Editing a minibinder against the methanol methyltransferase corrinoid protein

The target is the methanol methyltransferase corrinoid protein from Archaea.

Target sequence: MDLESQEDPEELVYRLVPEETHLRKVSEDIVFMRYKDISEDVTSAMEVFSPEEVIEQGLIKGMEIVSELYGRGIYYFPHVMMAADLMDRGLKMCESHLTKERETKGKIVMHVAEGDPHDIGKNIAAVLLKSNGYSIIDLGRDVLMQDVVNAVEKEKPDIVTGTALMTTTMSAFPKIASKLYEKGMEIPFMCAGGAVNRDYVESFPMGIYCVKAADGPDLANRIVTEGWDWKKIRSNWDRIITKNSKMRGE

Starting binder sequence: MSRRERAHKFADEMMEKHPDNPEIQKQMTEFKKLVNETDFDYDDDDDDDDFLALMALMVLLFL

The two are predicted to dock like this:
Amino acid sequence: MDLESQEDPEELVYRLVPEETHLRKVSEDIVFMRYKDISEDVTSAMEVFSPEEVIEQGLIKGMEIVSELYGRGIYYFPHVMMAADLMDRGLKMCESHLTKERETKGKIVMHVAEGDPHDIGKNIAAVLLKSNGYSIIDLGRDVLMQDVVNAVEKEKPDIVTGTALMTTTMSAFPKIASKLYEKGMEIPFMCAGGAVNRDYVESFPMGIYCVKAADGPDLANRIVTEGWDWKKIRSNWDRIITKNSKMRGE
Amino acid sequence: MSRRERAHKFADEMMEKHPDNPEIQKQMTEFKKLVNETDFDYDDDDDDDDFLALMALMVLLFL
């Protein structure tokens, strides 16, 4: 990939969108928030592709590009929210043509550490992950360690996440990881927030450090669609968290 | 009131309630710009409380 062209949003998007014309238009509508065009472009795409294909290769692909632009600081919070708003419109159109309930890519349990009232990063990550096709079980903020463990046992998610903005609250993460690990539940544990860093998160089993919300979909796709375990994620962390991430730690 | 007008009112209210929060100022300014530059109003149902309600929740978490 040509890194120098990544500074021009339109050129970057042009390289990332599908090559097929119908799917490309759908993805571009999401990326550029083309409220006027999405209905026609989704309808036209469904004349050529199944509703499932339009969702996966057009709409979700568009949200993946939005996630990338957000992670690079090119897009801001309102871009993500408006793209997700438009995504919902396109998804509703496709869902009316499905022969059965659409399956999500996977299930993710999310929380903010006990004693930590801050959940902004978690909420942005949840929007990005949900729009990228994941089912989200959001436990909220100020979540007790045992409640996280109980939720993971009940829901059997593919991924568990935690956010902490205070050093006093991040101490829950090793305890959660140890409890799950002792139970034989080797579930990737994505940890984020200003209090944590890579060295801390990798000091306990299953921990995967996330620099920002945009890292979520990329990591989740590797785990869920490619079948990578937490050890393989750690070994390839630098490659997955692209050169566009500001920091891999503090 | 149009969807665009409601979004501007929402953004102005958030900026007014949080004058010392530079992140809210920045994000709401960008939101207003996006609303004006896109077809945000196009083919919208009258009830979009869900979107702006979600926006309100997300913005308050920048505090």

All structures and effects described here come from computation, not from experiment.

1. What does Met55Gln + Met58Val do in the binder's third helix? Result: The pair is predicted to weaken binding greatly, and the starting sequence remains the working design. Both methionines lie against the target's Phe77 and Met81, and Met58 also reaches target Asn123. The mutant cannot be placed reliably on the target. Glutamine brings a polar amide to a greasy surface and valine shortens the reach, so either edit could be responsible.

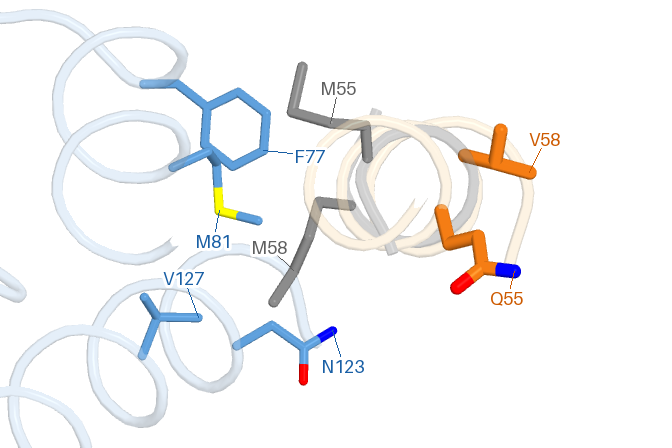
Met55Gln + Met58Val laid onto the earlier pose, with old side chains in gray, new ones in orange and the target's Phe77, Met81, Asn123 and Val127 in blue. Here and below, any dashes link polar atoms that lie close in one sampled model; only those that persist from model to model count as bonds in the text.

2. How does Phe51Tyr + Leu54Ala fare, earlier in the same helix? Result: This mutant is strongly disfavored by the calculation and is dropped. Binder Phe51 rests on the target's Met81, Met82 and Asp85, while Leu54 helps cover Met81. After the edits, no dependable binding arrangement emerges. Burying a hydroxyl and removing much of a leucine could each spoil the fit over these methionines.

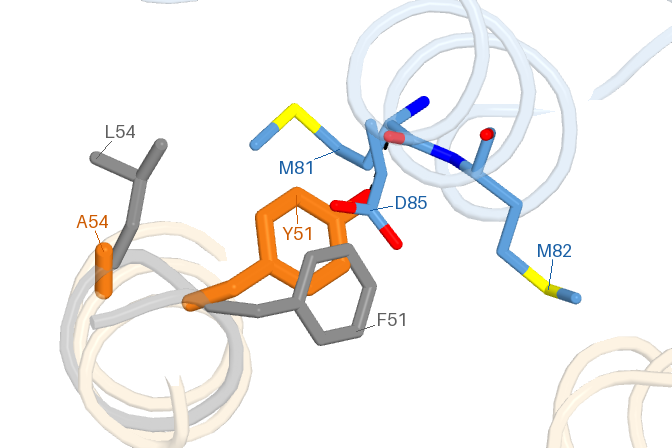
Phe51Tyr + Leu54Ala beside the target's Met81, Met82 and Asp85.

3. What happens with Glu30Ser + Phe51Leu? Result: The edits are expected to reduce affinity and are not kept. In the binder's second helix, Glu30 touches the target's Tyr76 and His79, whereas serine reaches only Tyr76. Leucine at position 51 holds on to target Met81 but gives up Met82 and Asp85. The smaller side chains probably cover too little surface, though their separate effects are unknown.

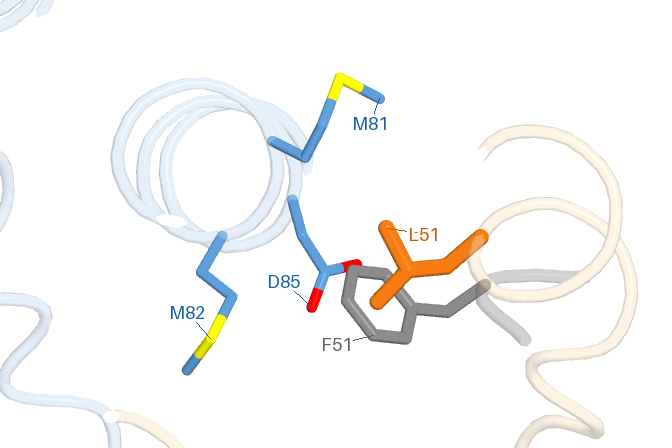
Phe51Leu with the target's Met81, Met82 and Asp85.

4. What is the effect of Leu57Lys in the third helix? Result: The mutant is predicted to bind more tightly and becomes the working design. Neither leucine nor lysine makes a lasting contact with the target here, so contacts do not explain the gain. One possibility is that a charged, helix-friendly residue suits a position outside the interface better than a hydrophobic one.

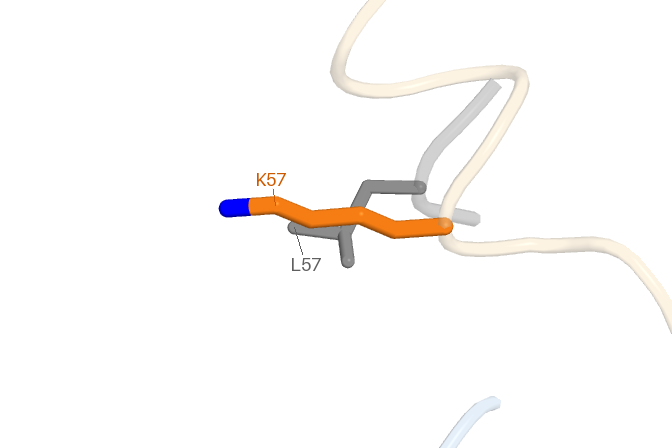
Leu57Lys, with no target residue near enough to be drawn.

5. How does the working design respond to Met58Leu? Result: Affinity is expected to fall sharply, so methionine stays. In the working design, Met58 extends to the target's Phe77, Asn123 and Ile124, but leucine meets only Met81. The hydrogen bonds from binder Gln27 to target Phe77 and from binder Tyr42 to target Arg89 also disappear. Since both side chains are hydrophobic, the likely difference is shape: unbranched methionine can thread into places that leucine cannot.

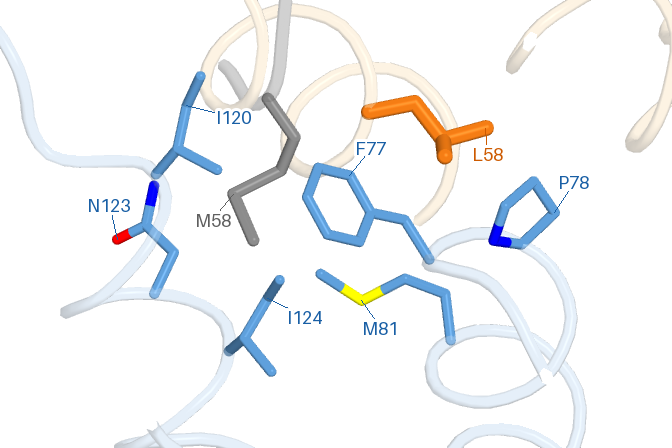
Met58Leu among the target's Phe77, Met81, Ile120, Asn123 and Ile124.

6. What does Leu61Asn do near the binder's C-terminus? Result: Predicted binding is essentially unchanged, and the edit is not adopted. Leucine touches the target's Ile120, and asparagine sits against Asp119 and Asn123 as well. The position evidently tolerates a polar side chain, but having more neighbors does not in itself improve the design.

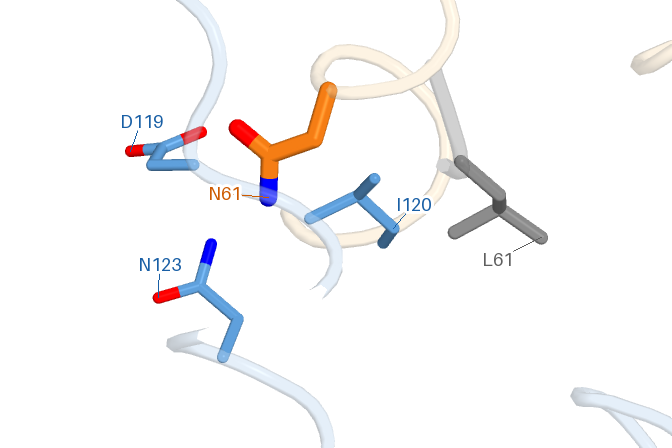
Leu61Asn near the target's Asp119, Ile120 and Asn123, with the old binder laid onto the new pose.

7. What follows from Lys26Asp in the second helix? Result: The edit is predicted to weaken binding severely and is discarded. Binder Lys26 lies along the target's Tyr76, and with aspartate the calculation finds no convincing complex. Lysine's long chain and positive charge both suit an aromatic ring. Aspartate is short and negative, so either difference might matter.

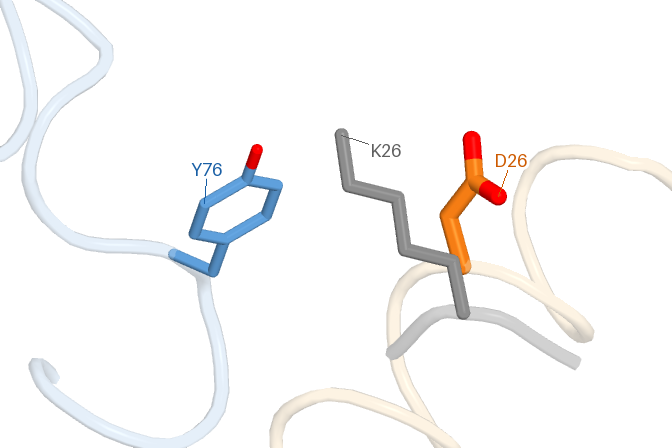
Lys26Asp next to the target's Tyr76.

8. How does Phe51Glu + Leu54Phe compare with the working design? Result: It is predicted to bind far more weakly and is set aside. Glutamate at position 51 no longer engages the target, while the new Phe54 takes over the contacts with target Met81, Met82 and Asp85. Meanwhile, binder Met55 comes away from target Phe77 and Met81. A ring supplied from the next helical turn seems a poor substitute in this pair, perhaps because it displaces its neighbor.

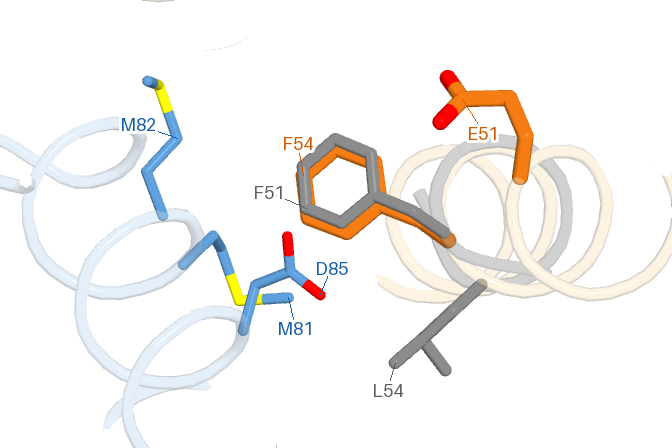
Phe51Glu + Leu54Phe by the target's Met81, Met82 and Asp85, with the old binder laid onto the new pose.

9. What about Tyr42Glu, in the loop between the binder's second and third helices? Result: The calculation strongly disfavors it, and tyrosine is retained. Tyr42 leans on the target's Tyr35 and Lys36, and its backbone forms a hydrogen bond to target Arg89. Glutamate keeps none of this. The binder also shifts, breaking the salt bridge from its Arg3 to target Asp85 and pulling its Phe51 off target Met81 and Met82. This suggests that the loop tyrosine helps position the whole binder.

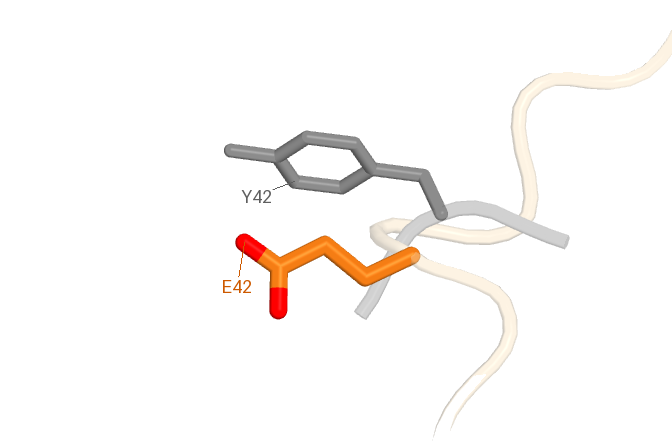
Tyr42Glu with the old binder laid onto the new pose and no target residue close enough to be drawn.

10. What does Met55Gln do by itself? Result: It is expected to reduce affinity greatly, so the working design stands. Binder Met55 covers the target's Phe77 and Met81, and the glutamine mutant has no trustworthy placement. The two side chains are similar in length, which points to polarity as the problem. This edit alone could account for the outcome of the first mutant, although that does not show Met58Val to be harmless.

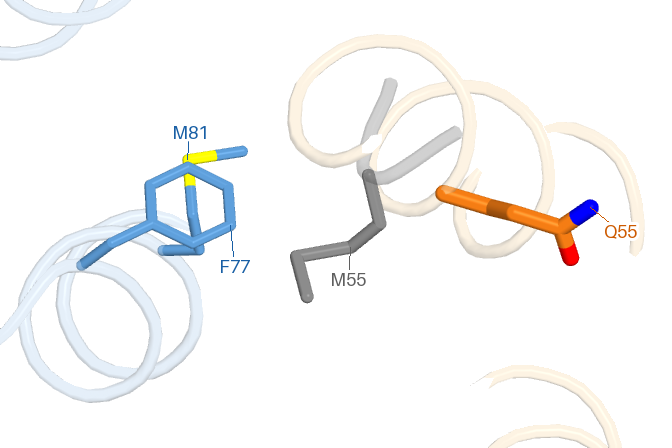
Met55Gln laid onto the earlier pose, beside the target's Phe77 and Met81.

11. How does Arg3Tyr + Gln27Asn turn out? Result: Much weaker binding is predicted, and neither edit is kept. Arg3, in the binder's first helix, forms a salt bridge with target Asp85, though it also lies near the like-charged target Arg89. Binder Gln27 makes a hydrogen bond to the backbone of target Phe77. The mutant's position is too uncertain to read contacts from. Tyrosine cannot form the salt bridge and asparagine may fall short of the backbone, but the two effects cannot be separated.

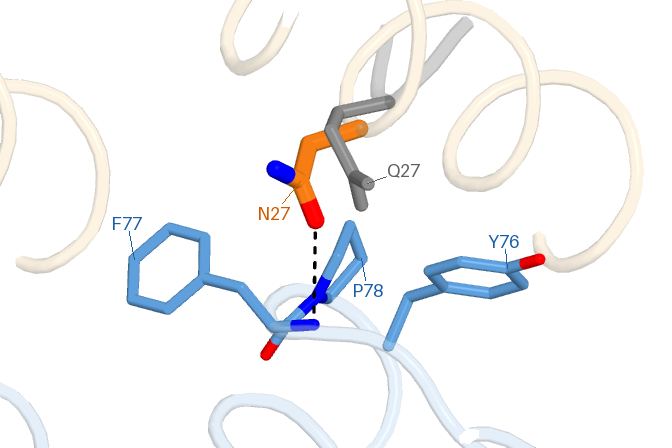
Gln27Asn alongside the target's Tyr76, Phe77 and Pro78.

12. What comes of Phe40Val + Met58Phe? Result: The pair is predicted to weaken binding substantially and is rejected. In the binder's loop, valine still touches the target's Tyr35 and Met82, as Phe40 does. Phenylalanine at position 58 keeps target Phe77 but loses Asn123 and Ile124, and binder Gln27 loses its hydrogen bond. The resemblance to Met58Leu suggests another shape mismatch, although the smaller residue at position 40 may contribute.

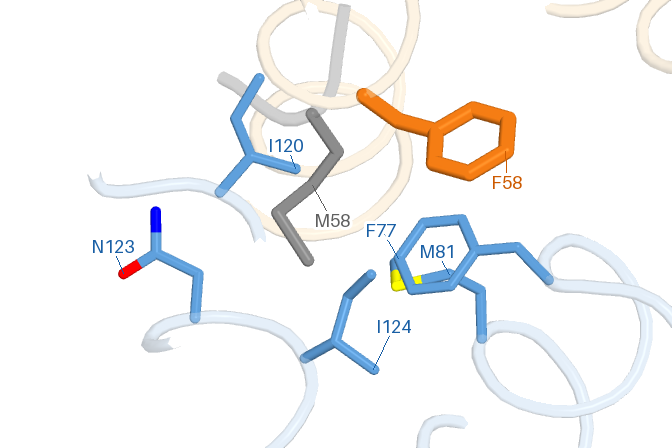
Met58Phe among the target's Phe77, Met81, Ile120, Asn123 and Ile124.

13. What is the effect of Gln27His + Phe51Tyr? Result: This mutant is heavily disfavored by the calculation and goes no further. It alters both the hydrogen-bond partner of target Phe77 and the ring that sits on target Met81, Met82 and Asp85. No well-defined complex results. Phe51Tyr also appears in the second mutant, which behaves similarly, but in both cases it has a companion edit.

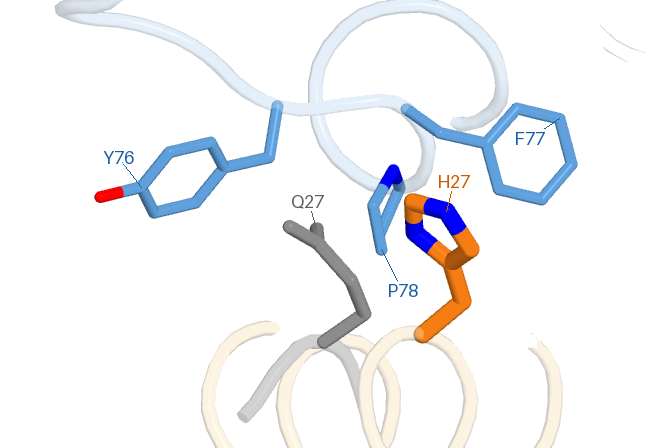
Gln27His from the double mutant, with the target's Tyr76, Phe77 and Pro78.

14. And what does Gln27His do alone? Result: Expected affinity stays about the same, and the working design keeps glutamine. Histidine gives up the hydrogen bond to the target's Phe77 backbone and instead rests against Phe77 and Pro78, so that bond appears replaceable. By inference, the previous loss comes from Phe51Tyr, alone or in combination, perhaps because its hydroxyl is hard to accommodate.

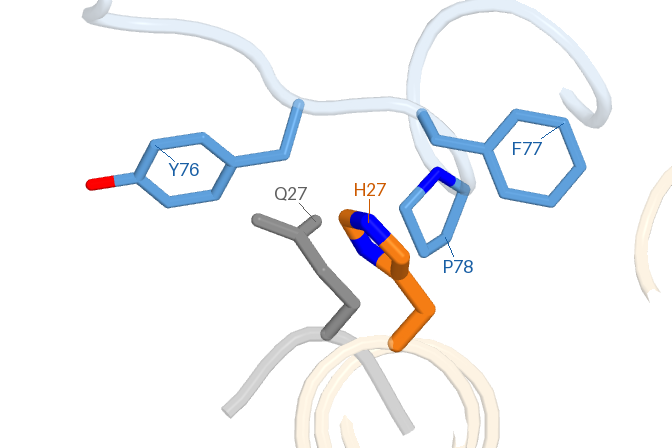
Gln27His as a single edit, with the target's Tyr76, Phe77 and Pro78.

15. How does Leu61Ser fare? Result: The edit is expected to enhance affinity, and it joins Leu57Lys in the working design. Serine preserves leucine's contact with the target's Ile120 and adds hydrogen bonds to Asp119 and Asn123. Asparagine reaches the same residues without those bonds and brings no gain. The benefit therefore probably comes from a small hydroxyl in a suitable position, more than from polarity in general.

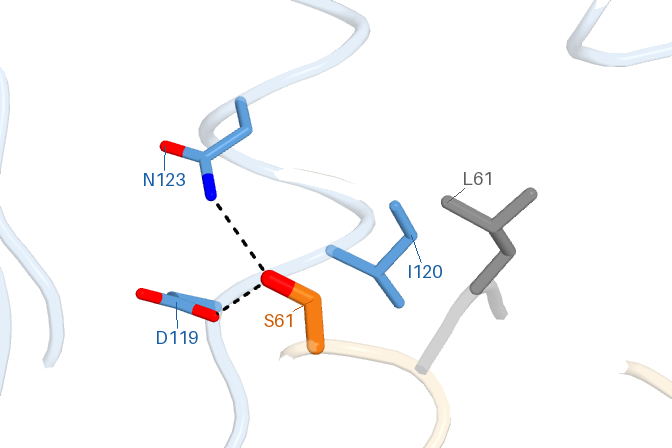
Leu61Ser near the target's Asp119, Ile120 and Asn123, with the old binder laid onto the new pose.

16. What happens with Lys26Glu? Result: The mutant is predicted to bind much more weakly, so lysine stays. Glutamate still lies against the target's Tyr76 and even forms a hydrogen bond to it. In the binder's loop, Asp39 gains a salt bridge to target Lys36, but Tyr42 leaves target Tyr35 and Lys36. The contacts at position 26 do not explain the loss. Since aspartate and glutamate both fare badly, charge reversal is a more likely cause than length alone.

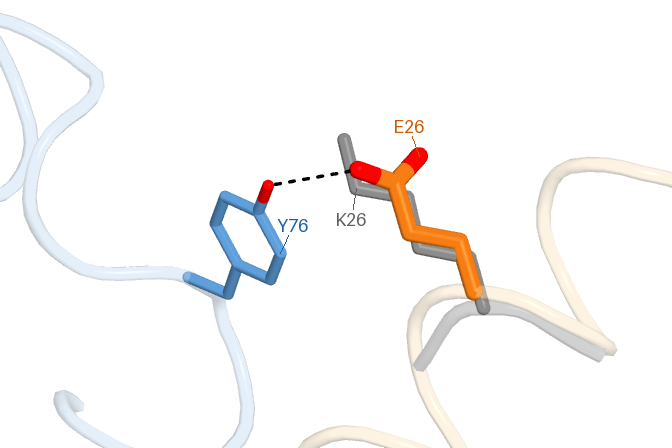
Lys26Glu next to the target's Tyr76.

17. What does Glu30Ile + Phe31Tyr do in the second helix? Result: The pair is predicted to strengthen binding, and both edits are carried forward. Glu30 touches only target Tyr76 in the working design, while isoleucine reaches Pro78 too. Tyr31 keeps phenylalanine's contacts with target Pro78 and Met82. Elsewhere, binder Met55, Met58 and Val59 pick up target Pro78, Val127 and Phe77, respectively, while binder Gln27 loses its hydrogen bond. Broader hydrophobic contact is a plausible explanation, but neither edit can be credited alone.

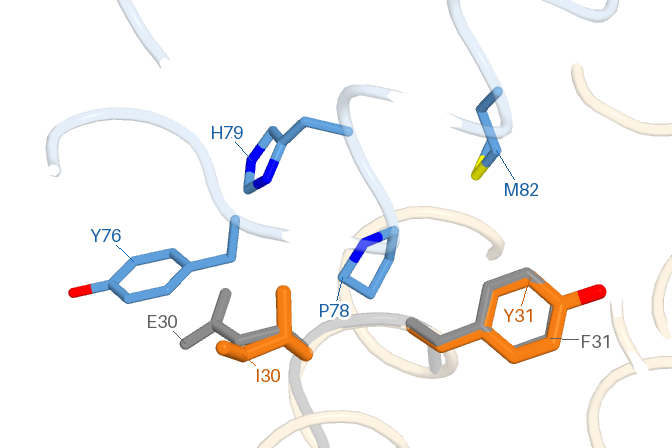
Glu30Ile + Phe31Tyr with the target's Tyr76, Pro78, His79 and Met82.

The best design overall carries Glu30Ile + Phe31Tyr + Leu57Lys + Leu61Ser. It is predicted to bind far more tightly than the starting design, and its interface is modelled with confidence.

Final binder sequence: MSRRERAHKFADEMMEKHPDNPEIQKQMTIYKKLVNETDFDYDDDDDDDDFLALMAKMVLSFL

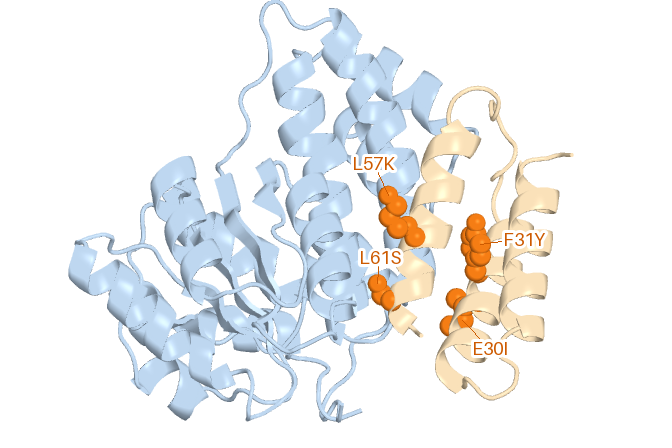
The whole final complex, with the target in pale blue, the binder in pale orange and side chains that differ from the start as orange spheres.

Against this target, the predictions favor close hydrophobic coverage of its Phe77, Pro78, Met81 and Met82. The binder's third helix provides this with phenylalanine at position 51 and flexible methionines at 55 and 58, the latter extending to target Asn123, Ile124 and Val127. The second helix adds Leu34 and the favored pairing of Ile30 with Tyr31.

Around that core, the predictions favor a binder with lysine at 26 beside target Tyr76, tyrosine at 42 against target Tyr35 and Lys36, and a small hydrogen-bonding serine at 61 facing target Asp119 and Asn123. Lysine is preferred to leucine at binder position 57, outside the interface, and position 27 accepts glutamine or histidine.

The binder edits that the predictions argue against are acidic residues at 26 or 42, a polar amide at 55 and leucine at 58. Every other replacement tried at 58, and every one at 51 or 54, is also disfavored, though always alongside a second edit. In this core, a side chain appears to need a matching shape as well as hydrophobic character.